The target is acyl carrier protein from Pseudomonas: MNRNEIQQHVFNTIGRILVDKSEIHEDSSFKDLMLDEDDVNELFKQLQDDYGFEFPAAVKLRAVEKPEELILPMLVDLILMLKKDQPKRSGEKTEGTSKE

The starting binder is a 120-residue nanobody: QVQLQESGGGLVQPGGSLRLSCAASGSLSSLKGVGWYRQAPGKQREQVATILNSGLIVYADSVKGRFTISRDNAKNTVYLQMNSLKPEDTAVYYCNAKNIDPSQNLVESWGQGTQVTVSS

In silico complex, binder last:
Amino acid sequence: MNRNEIQQHVFNTIGRILVDKSEIHEDSSFKDLMLDEDDVNELFKQLQDDYGFEFPAAVKLRAVEKPEELILPMLVDLILMLKKDQPKRSGEKTEGTSKE
Amino acid sequence: QVQLQESGGGLVQPGGSLRLSCAASGSLSSLKGVGWYRQAPGKQREQVATILNSGLIVYADSVKGRFTISRDNAKNTVYLQMNSLKPEDTAVYYCNAKNIDPSQNLVESWGQGTQVTVSS
């Protein structure tokens, strides 16, 4: 699973949680998205379930307490780096991406 | 492909400290992330500490407040300062570097590991 697929999945997940947000930009912060604590918890829970790892508590706390400091590219890169089903051997690629 | 070499492991008493180093053969600043993983006998390898290219630092909950990751880009070296060590910290510690290829797929490099043993 490549970074573009992770980014799209993150956008889709936020879009389902955030009824009021009309548009999500690739560089939006958690502050721009106006996520309250329940939304943040739901987002992280869904992403943890999807990618098979737990975000450190400090990252979840930052998303609630300092939402302007966490932008979507940082979240996407964090998932790319911590997802358990992707610590691949050097040079291995994921074919059959979820691009429809 | 970057080569990684760990050093600084050893035997230490509970409550003690160690500093691990990971020397990289290439520029750390060109990587998406660098960090430390560990694997205890019979357990899965787990993330310990990671620095993203953005400067975001992520610790596993079990080491937060006791371990500090840092990097020196001029020396292409990443460090893990481990304080207040516990027997459960006993593991082989691996340096890990992450980047993406032109197709946006994750590419990883791993060191050979350094043993840390915390024994009373």
């Amino acid at each position: 699973m490549n970074r573009n697929e992770i980014q799209q999945h993150v956008f889709n997940t936020i879009g389902r949680i955030l009824v009021d947000k009309s548009e999500i930009h690739e560089d939006s912060s958690f502050k721009d998205l106006m996520l309250d604590e329940d939304d943040v918890n739901e987002l992280f829970k869904q992403l943890q379930d999807d990618y098979g790892f737990e975000f450190p508590a400090a990252v979840k706390l930052r998303a609630v307490e300092k939402p302007e400091e966490l932008i979507l590219p940082m979240l996407v890169d964090l998932i790319l780096m911590l997802k358990k089903d992707q610590p691949k051997r050097s040079g291995e690629k994921t074919e059959g991406t979820s691009k429809e | 492909q970057v080569q990684l070499q760990e050093s600084g492991g050893g035997l230490v008493q509970p409550g003690g400290s160690l500093r691990l180093s990971c020397a990289a053969s290439g520029s750390l600043s060109s990587l998406k992330g660098v960090g430390w993983y560990r694997q205890a006998p019979g357990k899965q390898r787990e993330q310990v500490a990671t620095i993203l290219n953005s400067g975001l630092i992520v610790y596993a909950d079990s080491v937060k407040g006791r371990f500090t990751i840092s990097r020196d880009n001029a020396k292409n070296t990443v460090y893990l300062q481990m304080n207040s060590l516990k027997p459960e910290d006993t593991a082989v510690y691996y340096c890990n570097a992450k980047n993406i290829d032109p197709s946006q797929n994750l590419v990883e490099s791993w060191g050979q590991g350094t043993q840390v043993t915390v024994s009373s």

The site is a mostly helical, nonpolar patch around target Met74, Leu78, Leu80, Met81 and Leu82, accompanied by the charged Asp77 and Arg3. The binder's CDR2 covers much of this patch with help from the framework, while CDR3 runs from Met81 and Leu80 toward the target's amino terminus. Numbering is sequential along each chain and follows no antibody scheme. All structures and changes in binding are computed, not measured. Each variant is built on and compared with the current lead, initially the starting binder.

Consider first serine 54 to alanine, isoleucine 100 to arginine and leucine 106 to phenylalanine. Binder Ser54 grazes target Met74, while Ile100 and Leu106 rest on target Arg3 and Leu80. Together the changes greatly worsen predicted binding, leaving no reliable pose. Repulsion between the new arginine and target Arg3 may contribute.

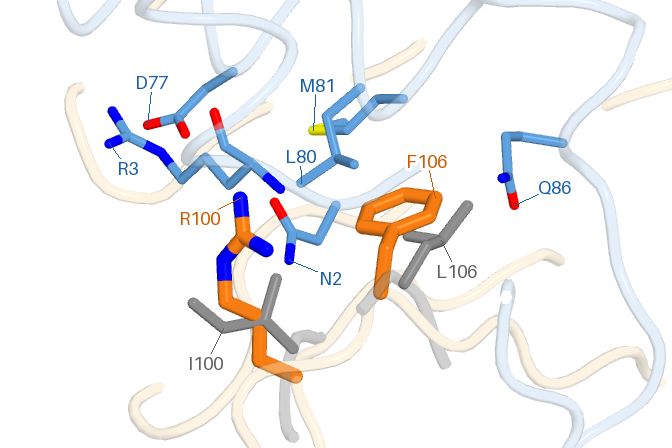
Leucine 106 to phenylalanine and isoleucine 100 to arginine near target Arg3 and Leu80, with old side chains gray, new ones orange and target residues blue. These views use one predicted model apiece and draw its polar contacts as dashes; the text goes by what most predictions agree on, which may be fewer bonds.

The next variant combines glycine 33 to proline, isoleucine 51 to phenylalanine and leucine 106 to tryptophan. Gly33 brushes target Met81, Ile51 has no stable partner, and Leu106 meets target Leu80. Following these changes, the binder is predicted to bind far more weakly. Its placement becomes uncertain, and either added bulk or backbone strain could be responsible.

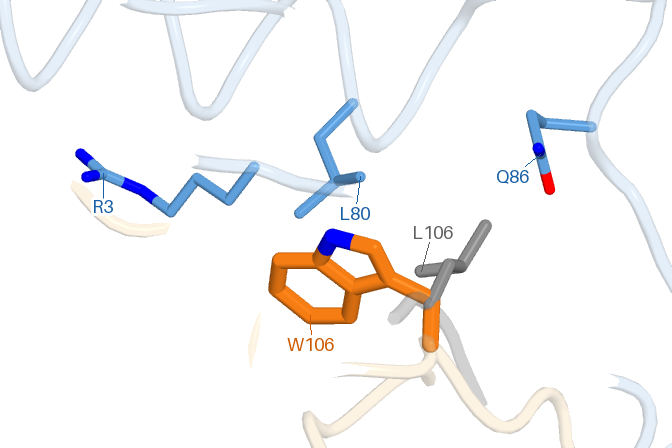
Leucine 106 to tryptophan near target Arg3, Leu80 and Gln86.

Aspartate 101 to tyrosine alters a CDR3 residue with no lasting target contact. With tyrosine in place, the binder is expected to bind worse. The contacts offer no explanation.

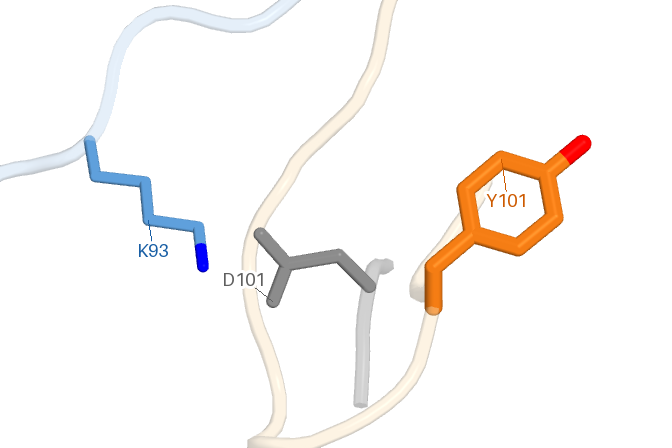
Aspartate 101 to tyrosine near target Lys93.

Leucine 106 to phenylalanine, now alone, replaces the side chain lying on target Leu80. For this variant, predicted affinity declines, and no dependable pose emerges. Both residues are hydrophobic, so the ring's size or rigidity is the likelier problem.

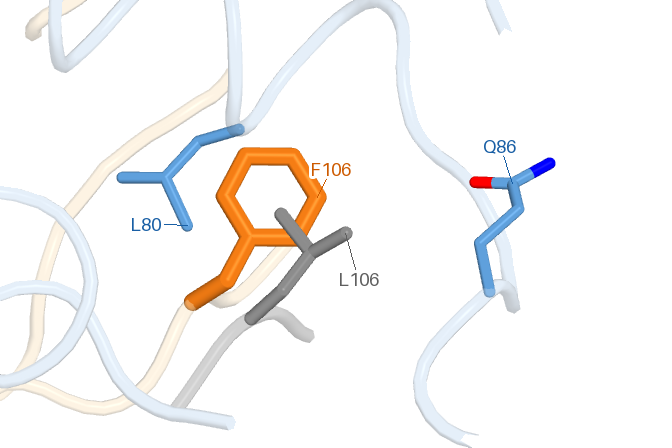
Leucine 106 to phenylalanine beside target Leu80 and Gln86.

Glycine 33 to arginine adds a long, charged side chain where CDR1 just reaches target Met81. In its presence, modelled binding appears greatly diminished. The binder has no clear placement, perhaps because this spot offers little room for a side chain.

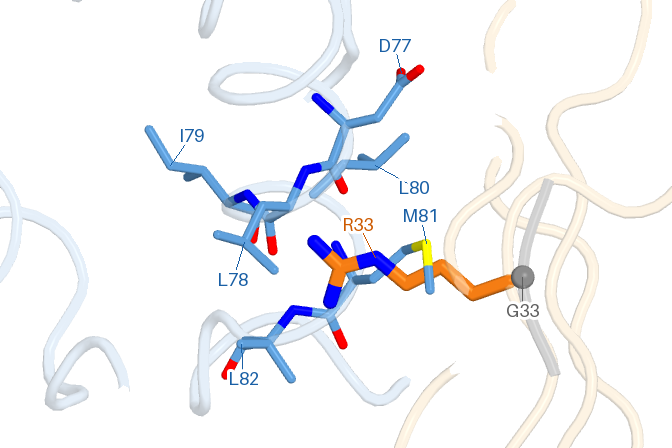
Glycine 33 to arginine beside target residues Asp77 through Leu82.

Consider glutamate 108 to arginine, a charge reversal at a CDR3 position without a steady partner on the target. It worsens predicted binding. No lost contact accounts for this, so the effect may be indirect.

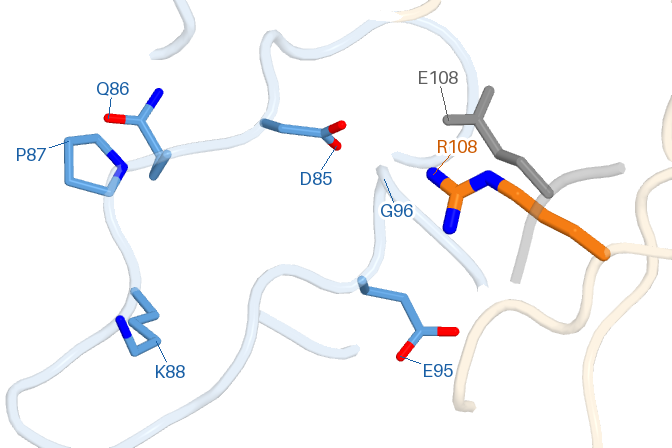
Glutamate 108 to arginine near target Asp85, Lys88 and Glu95.

Asparagine 105 to alanine trims a residue that skims target Met1 and Asn2. Following this change, the binder is predicted to bind about as strongly as before. Alanine still brushes Asn2, and binder Val58 exchanges target Val59 for Leu82. The amide seems dispensable, but the change is not kept.

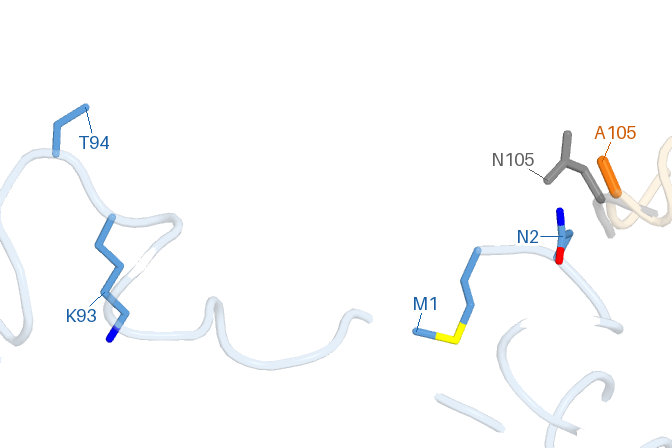
Asparagine 105 to alanine beside target Met1 and Asn2.

Valine 58 to isoleucine comes with aspartate 101 to threonine and glutamine 104 to threonine. Val58 sits against target Pro56, Val59 and Leu78, and Asp101 has no firm contact. Gln104 shares a backbone hydrogen bond with target Arg3 and leans on Asn4. With all three in place, the binder is expected to bind worse. The pose is unresolved, and no single change can be blamed.

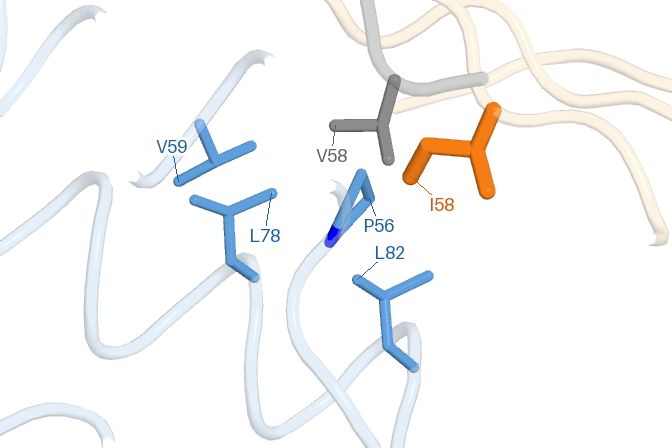
Valine 58 to isoleucine among target Pro56, Val59, Leu78 and Leu82.

Glycine 33 to isoleucine, threonine 50 to phenylalanine and lysine 98 to histidine all border target Met81, which Gly33 grazes and the other two press against. For this variant, predicted affinity declines sharply. No reliable complex forms, possibly because branched and ring-shaped side chains crowd the methionine's space.

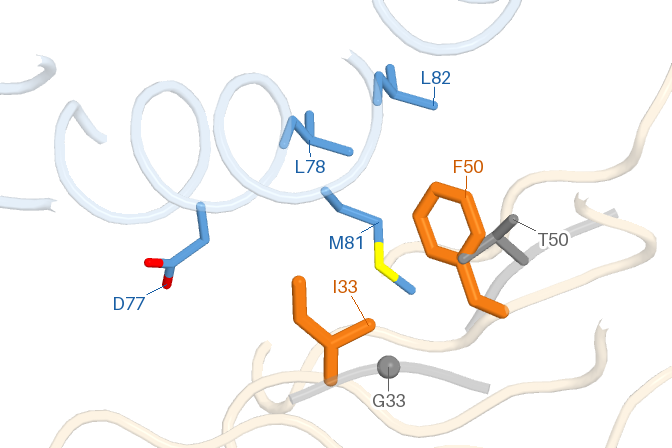
Threonine 50 to phenylalanine and glycine 33 to isoleucine near target Leu78 and Met81.

Leucine 56 to asparagine accompanies aspartate 101 to leucine and serine 103 to threonine. Leu56 rests on target Met74, Asp101 lacks a regular partner, and the Ser103 backbone hydrogen-bonds to target Asn2. In the presence of these changes, computed binding appears much diminished, with no settled pose. Lost nonpolar packing at position 56 is one possible cause.

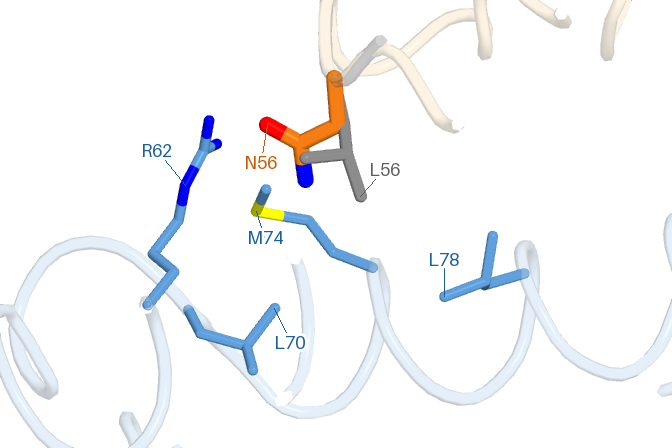
Leucine 56 to asparagine near target Arg62, Met74 and Leu78.

Consider aspartate 101 to proline, again at a position without stable target contact. It worsens predicted binding and leaves the pose uncertain. Since tyrosine also fares poorly here, aspartate may help maintain the loop's shape or charge.

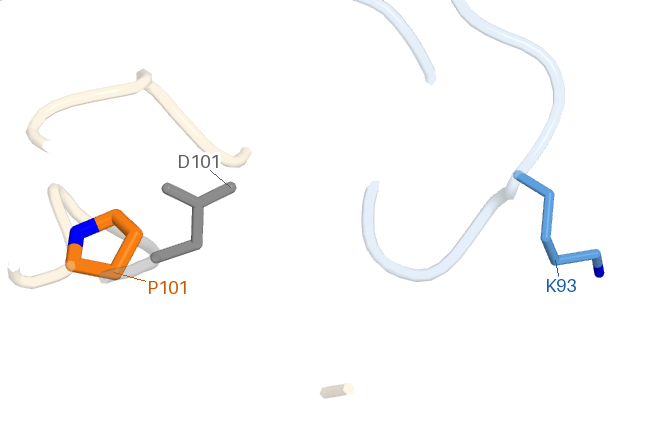
Aspartate 101 to proline near target Lys93.

Leucine 56 to glycine removes the side chain covering target Met74. Following this change, the binder is predicted to bind more weakly. It cannot be placed reliably, suggesting that this part of CDR2 needs hydrophobic bulk.

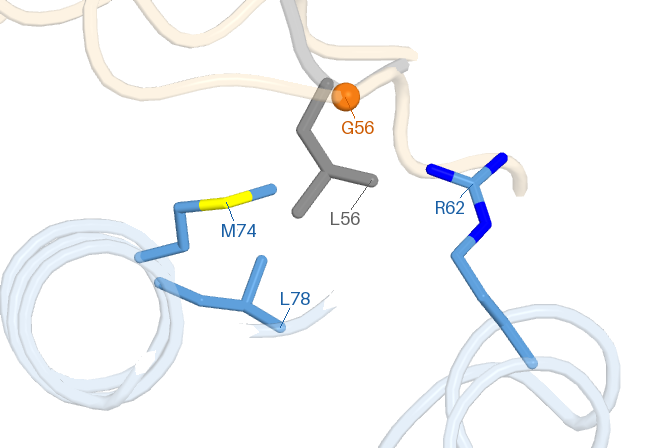
Leucine 56 to glycine near target Arg62, Met74 and Leu78.

Leucine 31 to glutamine makes a CDR1 residue polar where it has no consistent target contact. With glutamine in place, the binder is expected to bind better, and this variant replaces the starting binder as the current lead. Gln31 finds no steady partner either, so the contacts leave the gain unexplained.

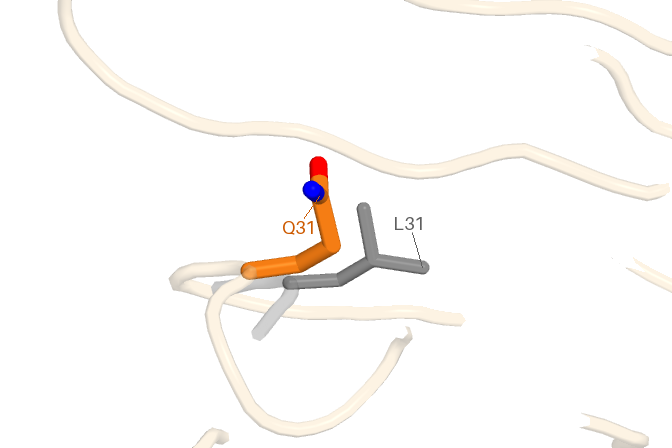
Leucine 31 to glutamine, with no target residue near enough to draw.

Serine 54 to glycine removes a side chain that lies against target Met74 in the current lead. For this variant, predicted affinity holds roughly steady, and the change is set aside. The pose shifts: the Gly54 backbone hydrogen-bonds to target Arg62, binder Ile100 reaches target Leu80, and binder Lys32 escapes the like charge of target Arg3. Framework Tyr37 and Gln47, however, release target Met81 and Leu82, which may offset those gains.

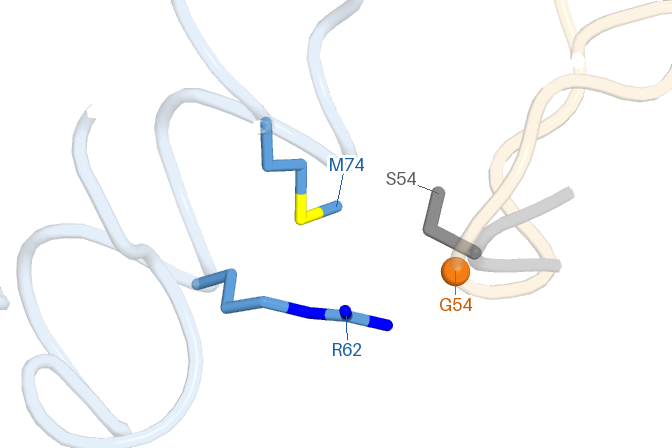
Serine 54 to glycine beside target Arg62 and Met74.

Asparagine 53 to valine changes a CDR2 residue with no persistent target contact. In its presence, modelled binding appears diminished. Valine likewise finds no partner. Binder Ile100 gains target Leu80 and binder Lys32 leaves target Arg3, but binder Asp61 loses its hydrogen bond to the backbone of target Ala57. These mixed effects do not clearly explain the decline.

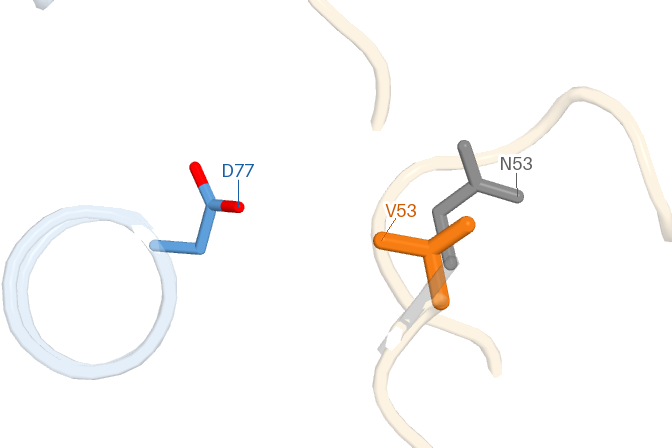
Asparagine 53 to valine near target Asp77.

Consider leucine 52 to lysine, where the leucine lies against target Asp77 and Leu78. The change greatly worsens predicted binding, and no dependable pose remains. Although lysine could in principle pair with Asp77, burying its charge probably costs more than the pairing returns.

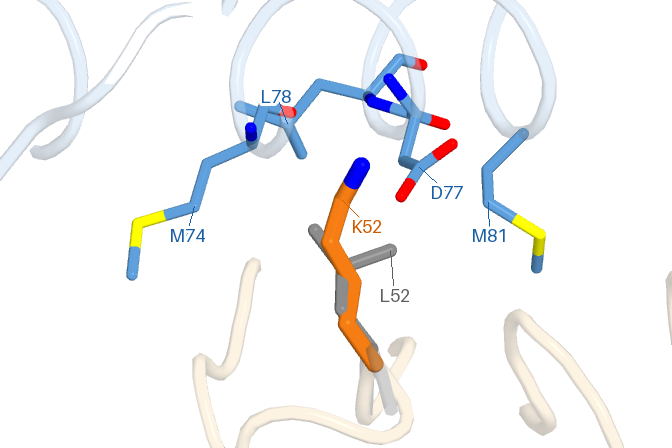
Leucine 52 to lysine among target Met74, Asp77, Leu78 and Met81.

Leucine 52 to arginine alters the same contact with target Asp77 and Leu78. Following this change, the binder is predicted to bind far more weakly. Its placement is again uncertain, and the two results suggest that this position needs a nonpolar side chain.

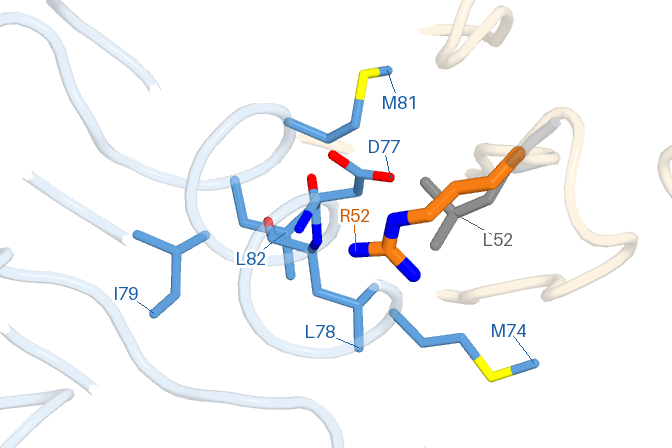
Leucine 52 to arginine among target Asp77, Leu78 and Met81.

Asparagine 53 to valine returns alongside leucine 56 to phenylalanine and leucine 106 to valine. In the current lead, Asn53 has no steady partner and Leu56 rests on target Arg62, while Leu106 meets target Leu80 and shares a backbone hydrogen bond with Met1. With these changes in place, the binder is expected to bind far better, and it becomes the current lead. Val106 keeps both contacts and adds packing against target Met1. Val53 and Phe56 only brush target Asp77 and Arg62, respectively, and binder Asp61 gains target Pro56. The compact Val106 may fit better, but the credit cannot be divided. Val53, unfavorable alone, is either helped by its companions or outweighed by them.

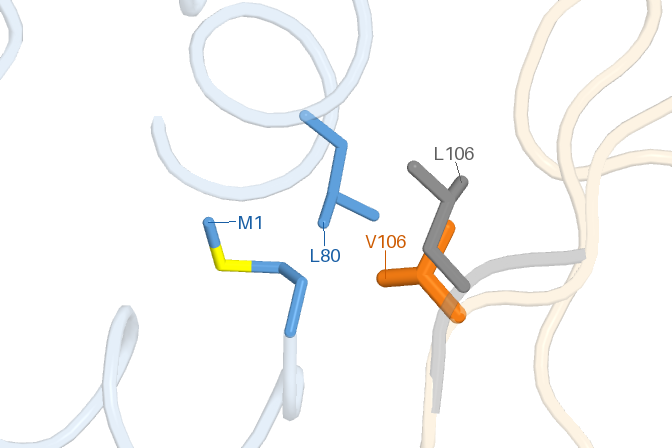
Leucine 106 to valine beside target Met1 and Leu80.

Serine 54 to glycine is repeated on this lead, where the serine still lies against target Met74. For this variant, predicted affinity improves, and the change is kept. As before, the pose shifts, the Gly54 backbone bonds to target Arg62, and binder Tyr37 and Gln47 lose their contacts. This time binder Lys32, on leaving target Arg3, forms a salt bridge with target Asp77 and joins binder Leu52 against target Met81. Turning a repulsion into an attraction may explain why a previously neutral change now helps.

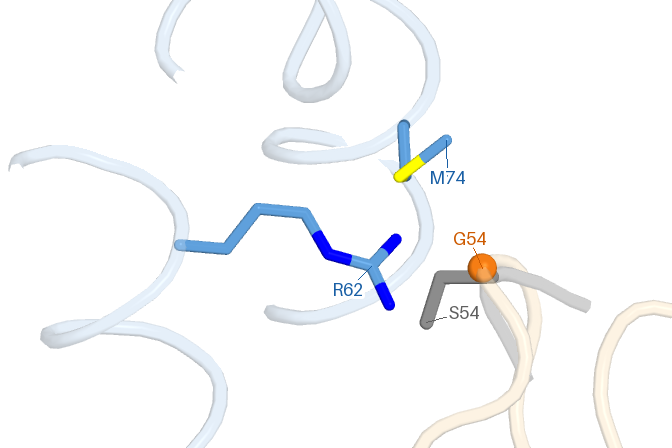
Serine 54 to glycine with target Arg62 and Met74.

This variant is the best overall, with a confidently modelled interface and far better predicted binding than the start. It carries Gln31, Val53, Gly54, Phe56 and Val106: QVQLQESGGGLVQPGGSLRLSCAASGSLSSQKGVGWYRQAPGKQREQVATILVGGFIVYADSVKGRFTISRDNAKNTVYLQMNSLKPEDTAVYYCNAKNIDPSQNVVESWGQGTQVTVSS

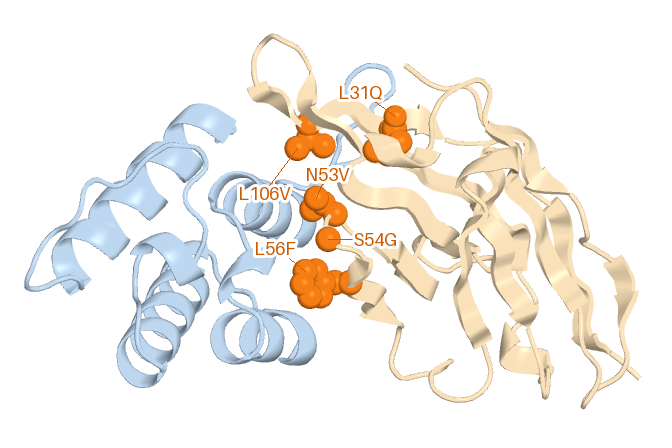
The final complex, with the target pale blue, the binder pale orange and side chains that differ from the start as orange spheres.

The predictions favor a hydrophobic CDR2 spread over the target's helices. Binder Leu52 covers target Leu78, Met81 and Leu82, Val53 covers target Met74, Asp77 and Leu78, and Phe56 lies among target Ala58, Val59, Arg62 and Leu78. In this setting, glycine suits position 54, its backbone bonding to target Arg62, while binder Lys32 pairs with target Asp77. In CDR3, aliphatic Ile100 and Val106 hold target Leu80, Lys98 rests on target Met81, and Gln104 bonds backbone to backbone with target Arg3. Away from direct contact, glutamine is favored over leucine at binder position 31, and Asp101 and Glu108 are best retained. The predictions disfavor positive charge at binder position 52, aromatic rings at 106, loss of the side chain at 56, and a large residue such as arginine in place of Gly33.